Editing an antibody Fv against a bacterial four helix bundle protein

A tyrosine stands out on one helix of this bacterial four helix bundle protein, with acidic and hydrophobic neighbours around its ring. The binder, an antibody Fv, meets it with its heavy-chain loops. Every structure and outcome here comes from computation, and none has been measured.

Target sequence: MKEKLKKRTQTFAIDCGYLCSRFPATREYDAYCRQLIRCAASVGANYRAACRAKSDADFLNKLKIVEEEADESMYFLEILLIISQKEHQEIKRLLQEANELLSIIVASINTVRKRIKDKK

Starting design: VH: EVQLLESGGGLVQPGGSLRLSCAASGFTSDDKLMAWVRQAPGKGLEWVSLLITKINITYYADSVKGRFTISRDNSKNTLFLQMNRLRVEDTAVYFCVRQRRPALLKGALWGRGTLVTVSS VL: DIQMTQSPSTLSASVGDRVTMTCRASQTIDNYLAWYQQKPGKAPKLLIYQASTLESGIPSRFSGSGSGTEFTLTISSLQPDDVATYYCQQYSNWYTFGLGTKVEIK

The two are predicted to dock like this:
């Protein structure tokens, strides 16, 4: 499960980069694409950090960062969907992928929170 | 509970100016997208202006480009619409809209509207 | 530049009737469609988003269906509180609203 999700988050980031390369190099697209690329890469990077967590508290903190970056990736993909005249099919595919990743992370967060609460 | 309250509407002659305000009551929320939407008397709804809050980028409907300016104050509790060179066809109720999830519209919050009448 | 066409413009029905209204997009919008209810002097109220997902707090007698270019809003059993104008809105590319369907009680 963890190795599968590491690859899935990496593929997500790579695909966001490919998407961004297809948009014109205007001031607005540059701003959105820079943010999307940062957020998408951060999802995988922070998930890998979470997999190396030293405690449940550390794991939870890292997963919250993954959640934030996945949500922010969706935000910029949604902006691109609204404003762009092309690539809608790929934007929608990546939105669905980001939403699935977010759901997996939220479920993991809930499991870890319950585990921490039950120890007290 | 957060509520949106518009103000600044009124009667103005063609060529005149008005500034609309939209105040959020309650604690400041993390708004992701803010907008103005208008409805001419007896007519449908039309989006007017959009603010992407994280990167402060603005968009305008073609009918208002160059005449209207959307902005937000430093406290981020108040959204503005500066309306210049007003025309009779700008007569409408103007609604302030806040969205946390741009592509899903889930939980969009609408103000009650403020009437702008442009008439000789 | 996506146009939304609603029909009928006015719909009269009796309390308890099943009411259906339609919305057509000038090009595919997949499921990026919302339905709003608006009563006179009030702001629009979101009923349905993603074509078929009911907003929190909206009665289950409201349902939406469709994808691509053709969409329907259904009220399974019309209530007096449902007298309003109903608007569809696409959000696939920018925002476009239909002109509305006014629902009246006979």
């Amino acid at each position: 499960m963890k190795e599968k999700l590491k690859k899935r988050t990496q593929t997500f980031a790579i695909d966001c980069g490919y998407l961004c390369s297809r948009f014109p190099a205007t001031r607005e697209y540059d701003a959105y694409c820079r943010q999307l690329i940062r957020c998408a890469a951060s999802v995988g990077a922070n998930y890998r950090a979470a997999c190396r967590a030293k405690s449940d508290a550390d794991f939870l903190n890292k997963l919250k960062i993954v959640e934030e970056e996945a949500d922010e990736s969706m935000y910029f993909l949604e902006i691109l969907l609204i404003i762009s005249q092309k690539e809608h099919q790929e934007i929608k595919r990546l939105l669905q992928e980001a939403n699935e990743l977010l759901s997996i992370i939220v479920a993991s967060i809930n499991t870890v929170r319950k585990r921490i609460k039950d120890k007290k | 509970e957060v509520q949106l309250l518009e103000s600044g509407g009124g009667l103005v002659q063609p060529g005149g100016s008005l500034r609309l305000s939209c105040a959020a009551s309650g604690f400041t929320s993390d708004d992701k997208l803010m907008a103005w939407v208008r409805q001419a008397p007896g007519k449908g709804l039309e989006w007017v202006s959009l603010l992407i809050t994280k990167i402060n980028i603005t968009y305008y409907a073609d009918s208002v480009k160059g005449r209207f300016t959307i902005s937000r104050d430093n406290s981020k509790n108040t959204l503005f619409l500066q309306m210049n060179r007003l025309r009779v066809e700008d007569t409408a109720v103007y609604f302030c809209v806040r969205q946390r999830r741009p592509a899903l519209l889930k939980g969009a919050l609408w103000g009650r509207g403020t009437l702008v009448t442009v008439s000789s | 530049d996506i146009q939304m066409t609603q029909s009928p413009s006015t719909l009269s029905a009796s309390v308890g009737d099943r009411v259906t209204m339609t919305c057509r997009a000038s090009q595919t919008i997949d499921n990026y469609l919302a339905w709003y209810q608006q009563k006179p002097g009030k702001a629009p109220k979101l009923l349905i988003y993603q074509a078929s997902t009911l907003e929190s707090g909206i009665p289950s007698r409201f349902s939406g269906s469709g994808s691509g270019t053709e969409f329907t809003l259904t009220i399974s059993s019309l209530q007096p509180d449902d007298v309003a104008t109903y608007y569809c809105q696409q959000y696939s590319n920018w925002y476009t609203f239909g002109l509305g369907t006014k629902v009246e009680i006979k």

Numbering runs sequentially along each chain rather than following an antibody scheme. The tyrosine is target Y75, and heavy K32, I52, K54 and P102 gather around it. Heavy I55, I57 and Y59 lie against target Y32, while the light chain covers the target from L81 to K92. Each variant is made from the best design so far, called the reference, and compared with it.

Q: What does light S92→D, in CDR-L3, do to the starting design?

A: Predicted affinity is higher, and this variant becomes the reference. The serine only grazes target L81, H88 and K92, whereas the aspartate forms a salt bridge with that lysine. Light D30 already pairs with it, so the lysine appears to welcome another partner. Elsewhere, heavy Y59 gains a hydrogen bond to target E28.

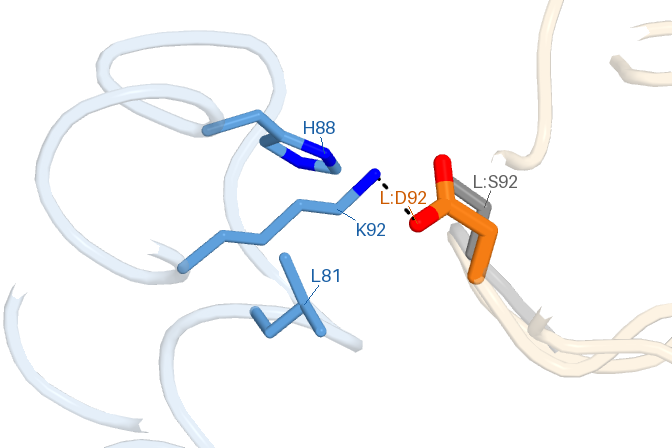
Light S92→D beside target L81, H88 and K92, with the old side chain gray, the new one orange and target residues blue. Only one of the repeated predictions is pictured each time, with dashes for its possible hydrogen bonds; a bond that most other predictions lack is treated as absent in the text.

Q: How does an aromatic ring fare there, with light D92→Y?

A: Predicted binding is reduced, so the aspartate stays. The tyrosine rests against target H88 and hydrogen-bonds to it, but the salt bridge to target K92 is gone. The lysine seems to be the more valuable partner.

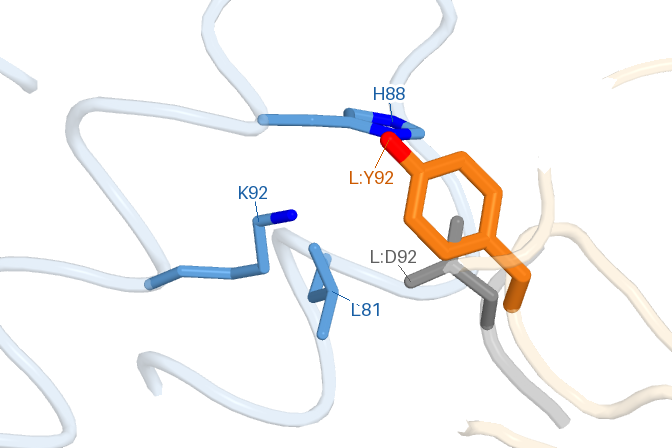
Light D92→Y with target L81, H88 and K92.

Q: What follows from heavy I55→V in CDR-H2?

A: Predicted binding is improved, and valine is carried forward. Both side chains lie against target Y32, but valine is a carbon smaller, and neighbouring heavy K54 now reaches target F76. The trim may let the loop settle more closely while keeping its hydrophobic contact.

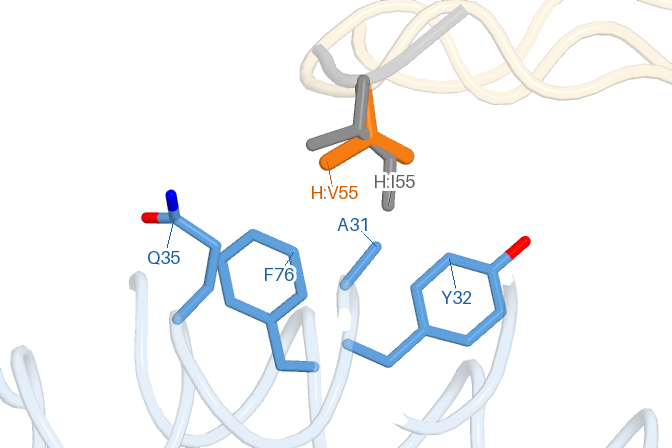
Heavy I55→V among target A31, Y32, Q35 and F76.

Q: And if the same position becomes serine, heavy V55→S?

A: Predicted affinity is lower, and the reference keeps valine. The small, polar serine hardly reaches target Y32, and heavy K54 loses its contact with target F76. This aromatic patch probably needs some nonpolar surface against it.

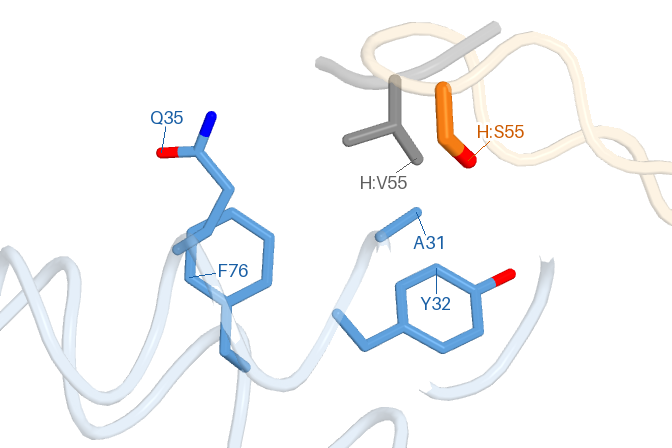
Heavy V55→S among target A31, Y32, Q35 and F76.

Q: What happens when light D30→N turns an acid into an amide in CDR-L1?

A: The variant has lower predicted affinity and is set aside. Asparagine still touches target K92 and hydrogen-bonds to it, but cannot make the aspartate's salt bridge. Since the two are nearly the same size, charge is the likely difference.

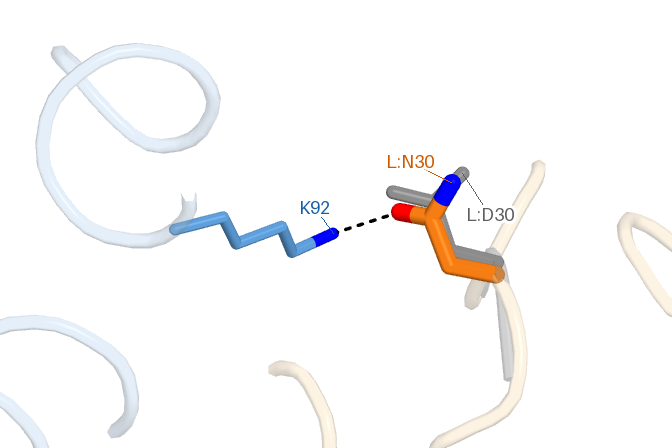
Light D30→N next to target K92.

Q: How does heavy A103→T, in CDR-H3, compare with the reference?

A: Its predicted affinity is higher, so threonine joins the reference. Alanine sits against target E78 and bonds to it through the backbone. Threonine keeps both interactions and adds a side-chain hydrogen bond to the same glutamate. Heavy I52 and R101 also gain contact with target Y75, while light W94 loses its packing against target I82, so the benefit may not be purely local.

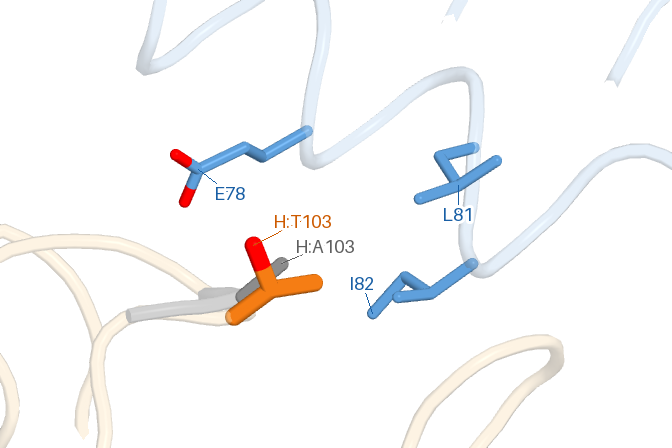
Heavy A103→T with target E78, L81 and I82.

Q: Serine also carries a hydroxyl, so what does heavy T103→S do?

A: It reduces predicted binding, and threonine remains. The backbone bond to target E78 survives, but the side-chain bond does not. Heavy P102 also loses touch with target I79, although heavy K54 and light W94 gain packing. Threonine's methyl group may help hold the hydroxyl and the loop in place.

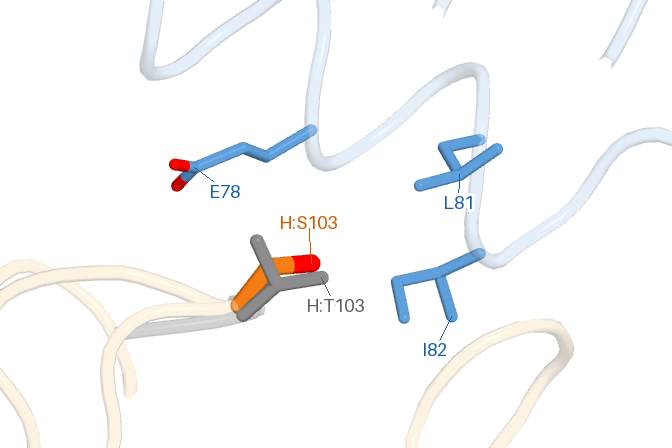
Heavy T103→S with target E78, L81 and I82.

Q: What about a long, positive side chain, heavy T103→R?

A: Predicted binding is essentially unchanged, and the reference stands. Arginine keeps the packing and backbone bond to target E78, but loses the side-chain bond and forms no salt bridge. Heavy K54 and V55 gain contacts around target Q35, while others lapse, including light D30's bridge to target K92. These shifts may cancel out, so threonine's hydrogen bond is apparently not the only workable arrangement.

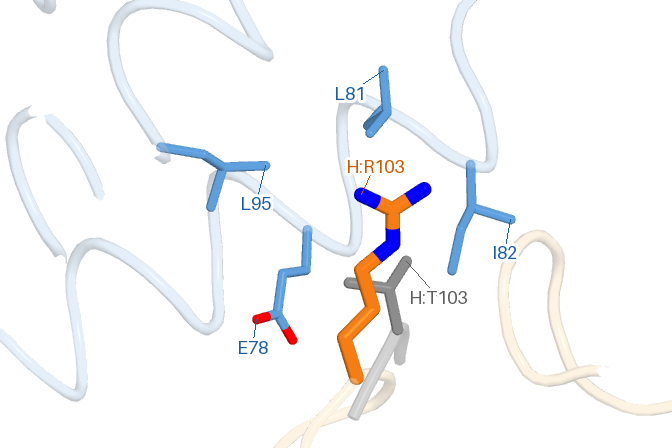
Heavy T103→R with target E78, L81, I82 and L95.

Q: What is the effect of removing a hydroxyl from CDR-H2, with heavy Y59→F?

A: Predicted affinity is lower, so tyrosine is retained. Phenylalanine still lies against target Y32 and I83, but gives up the hydrogen bonds to target E28 and Y32, along with the packing against E28. The ring alone seems to do only part of the job.

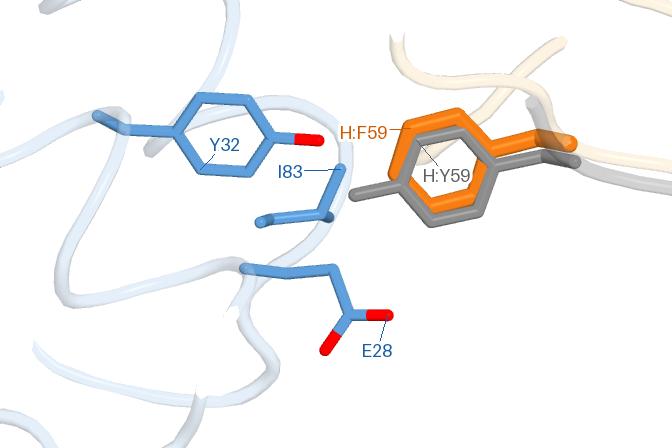
Heavy Y59→F near target E28, Y32 and I83.

Q: How does the same loop respond to heavy V55→Y?

A: Predicted binding is sharply reduced, and valine stays. The tyrosine meets target F76 instead of target Y32. Its neighbours lose packing too: heavy K54 with target Y75, heavy I57 with target E28, and heavy Y59 with target Y32. The ring is probably too bulky for this spot and displaces the loop.

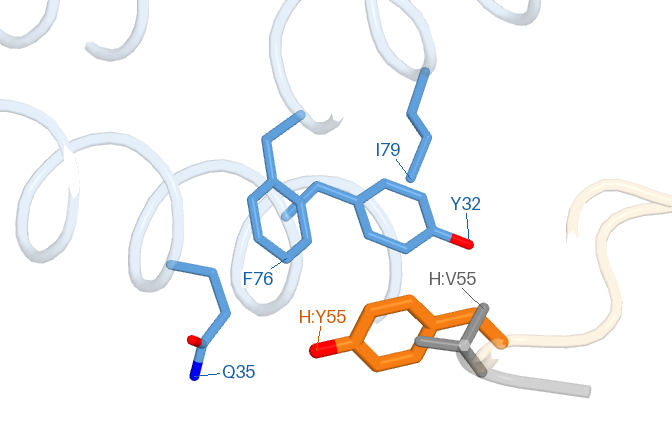
Heavy V55→Y, with the old binder laid onto the new pose, near target Y32, Q35, F76 and I79.

Q: What comes of light I29→V in CDR-L1?

A: Predicted binding stays about the same, and the edit is not kept. Neither side chain makes a lasting contact with the target, which fits the lack of effect.

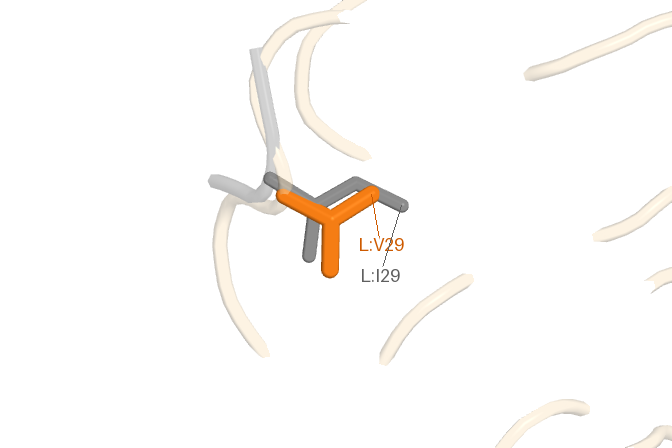
Light I29→V, with no target residue close enough to draw.

Q: Where does heavy R100→H, in CDR-H3, leave the design?

A: With lower predicted affinity, so the reference keeps arginine. Arginine forms a salt bridge with target D71, whereas the shorter, mostly neutral histidine merely brushes target Y75. Heavy T103 also loses its backbone bond to target E78, and packing shifts away from target M74 and Y75 toward I82. Both reach and charge probably matter here.

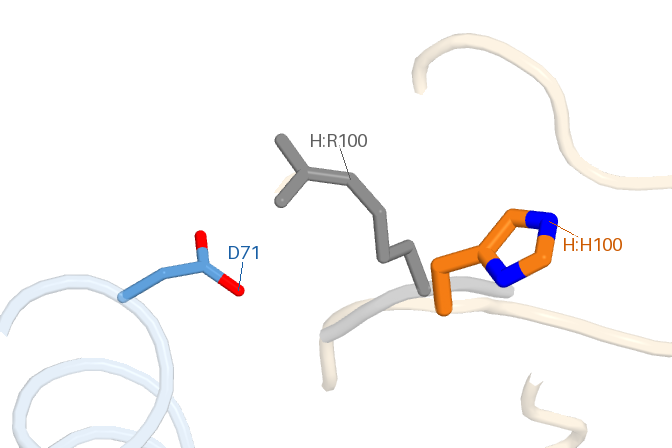
Heavy R100→H beside target D71.

Q: What does histidine do in CDR-L3, as light D92→H?

A: It leaves predicted binding roughly unchanged, and aspartate remains. Histidine replaces the salt bridge with a hydrogen bond to target K92 and nestles against target H88 and K92. Taken with serine and tyrosine, this suggests that the position needs a polar link to the lysine, though not necessarily a charged one.

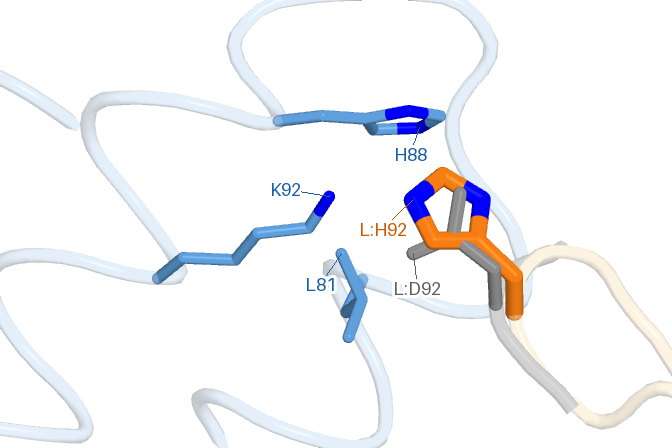
Light D92→H with target L81, H88 and K92.

Q: How does a large aromatic fare in CDR-L1, with light D30→W?

A: Predicted affinity is much lower, and the edit is dropped. Tryptophan lies against target Q89 and K92, but the salt bridge is lost. Asparagine loses that bridge at a smaller cost, so bulk or the lack of any hydrogen bond to the lysine may add to the penalty.

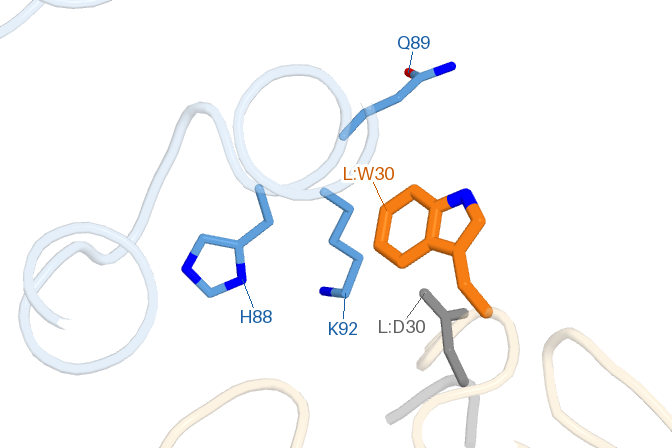
Light D30→W near target H88, Q89 and K92.

The best design overall combines heavy I55→V, heavy A103→T and light S92→D. Its predicted affinity is much higher than that of the start, and its interface is modelled with confidence.

Final design: VH: EVQLLESGGGLVQPGGSLRLSCAASGFTSDDKLMAWVRQAPGKGLEWVSLLITKVNITYYADSVKGRFTISRDNSKNTLFLQMNRLRVEDTAVYFCVRQRRPTLLKGALWGRGTLVTVSS VL: DIQMTQSPSTLSASVGDRVTMTCRASQTIDNYLAWYQQKPGKAPKLLIYQASTLESGIPSRFSGSGSGTEFTLTISSLQPDDVATYYCQQYDNWYTFGLGTKVEIK

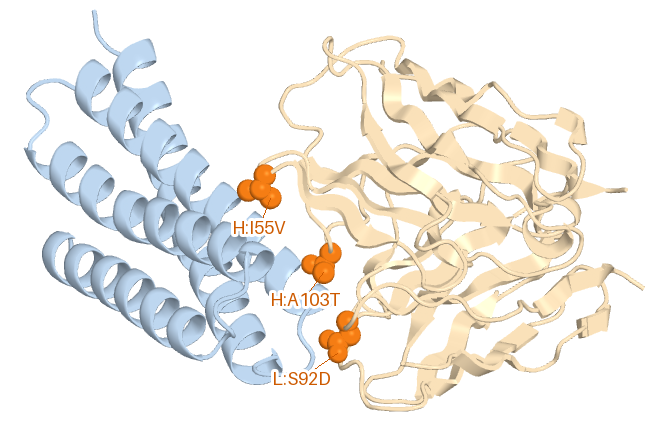
The whole final complex, with the target pale blue, the binder pale orange and side chains that differ from the start as orange spheres.

The predictions favor a binder that answers this target's charges and fits closely around its tyrosines. Target K92 is best served by aspartate at light 30, together with aspartate or histidine at light 92. Acidic target D71 and E78 suit arginine at heavy 100 and threonine at heavy 103, where arginine does about as well. Target Y32 calls for a compact hydrophobic valine at heavy 55 and a tyrosine, hydroxyl included, at heavy 59.

Heavy K32, I52, K54, R101 and P102 surround target Y75, and light N93 and W94 bond to the target backbone around I82, though no variant tests these positions. The predictions argue against removing the charge at light 30 or heavy 100, losing light 92's link to the lysine, and placing serine at heavy 55 or 103. Above all, they disfavor large aromatics at heavy 55 and light 30.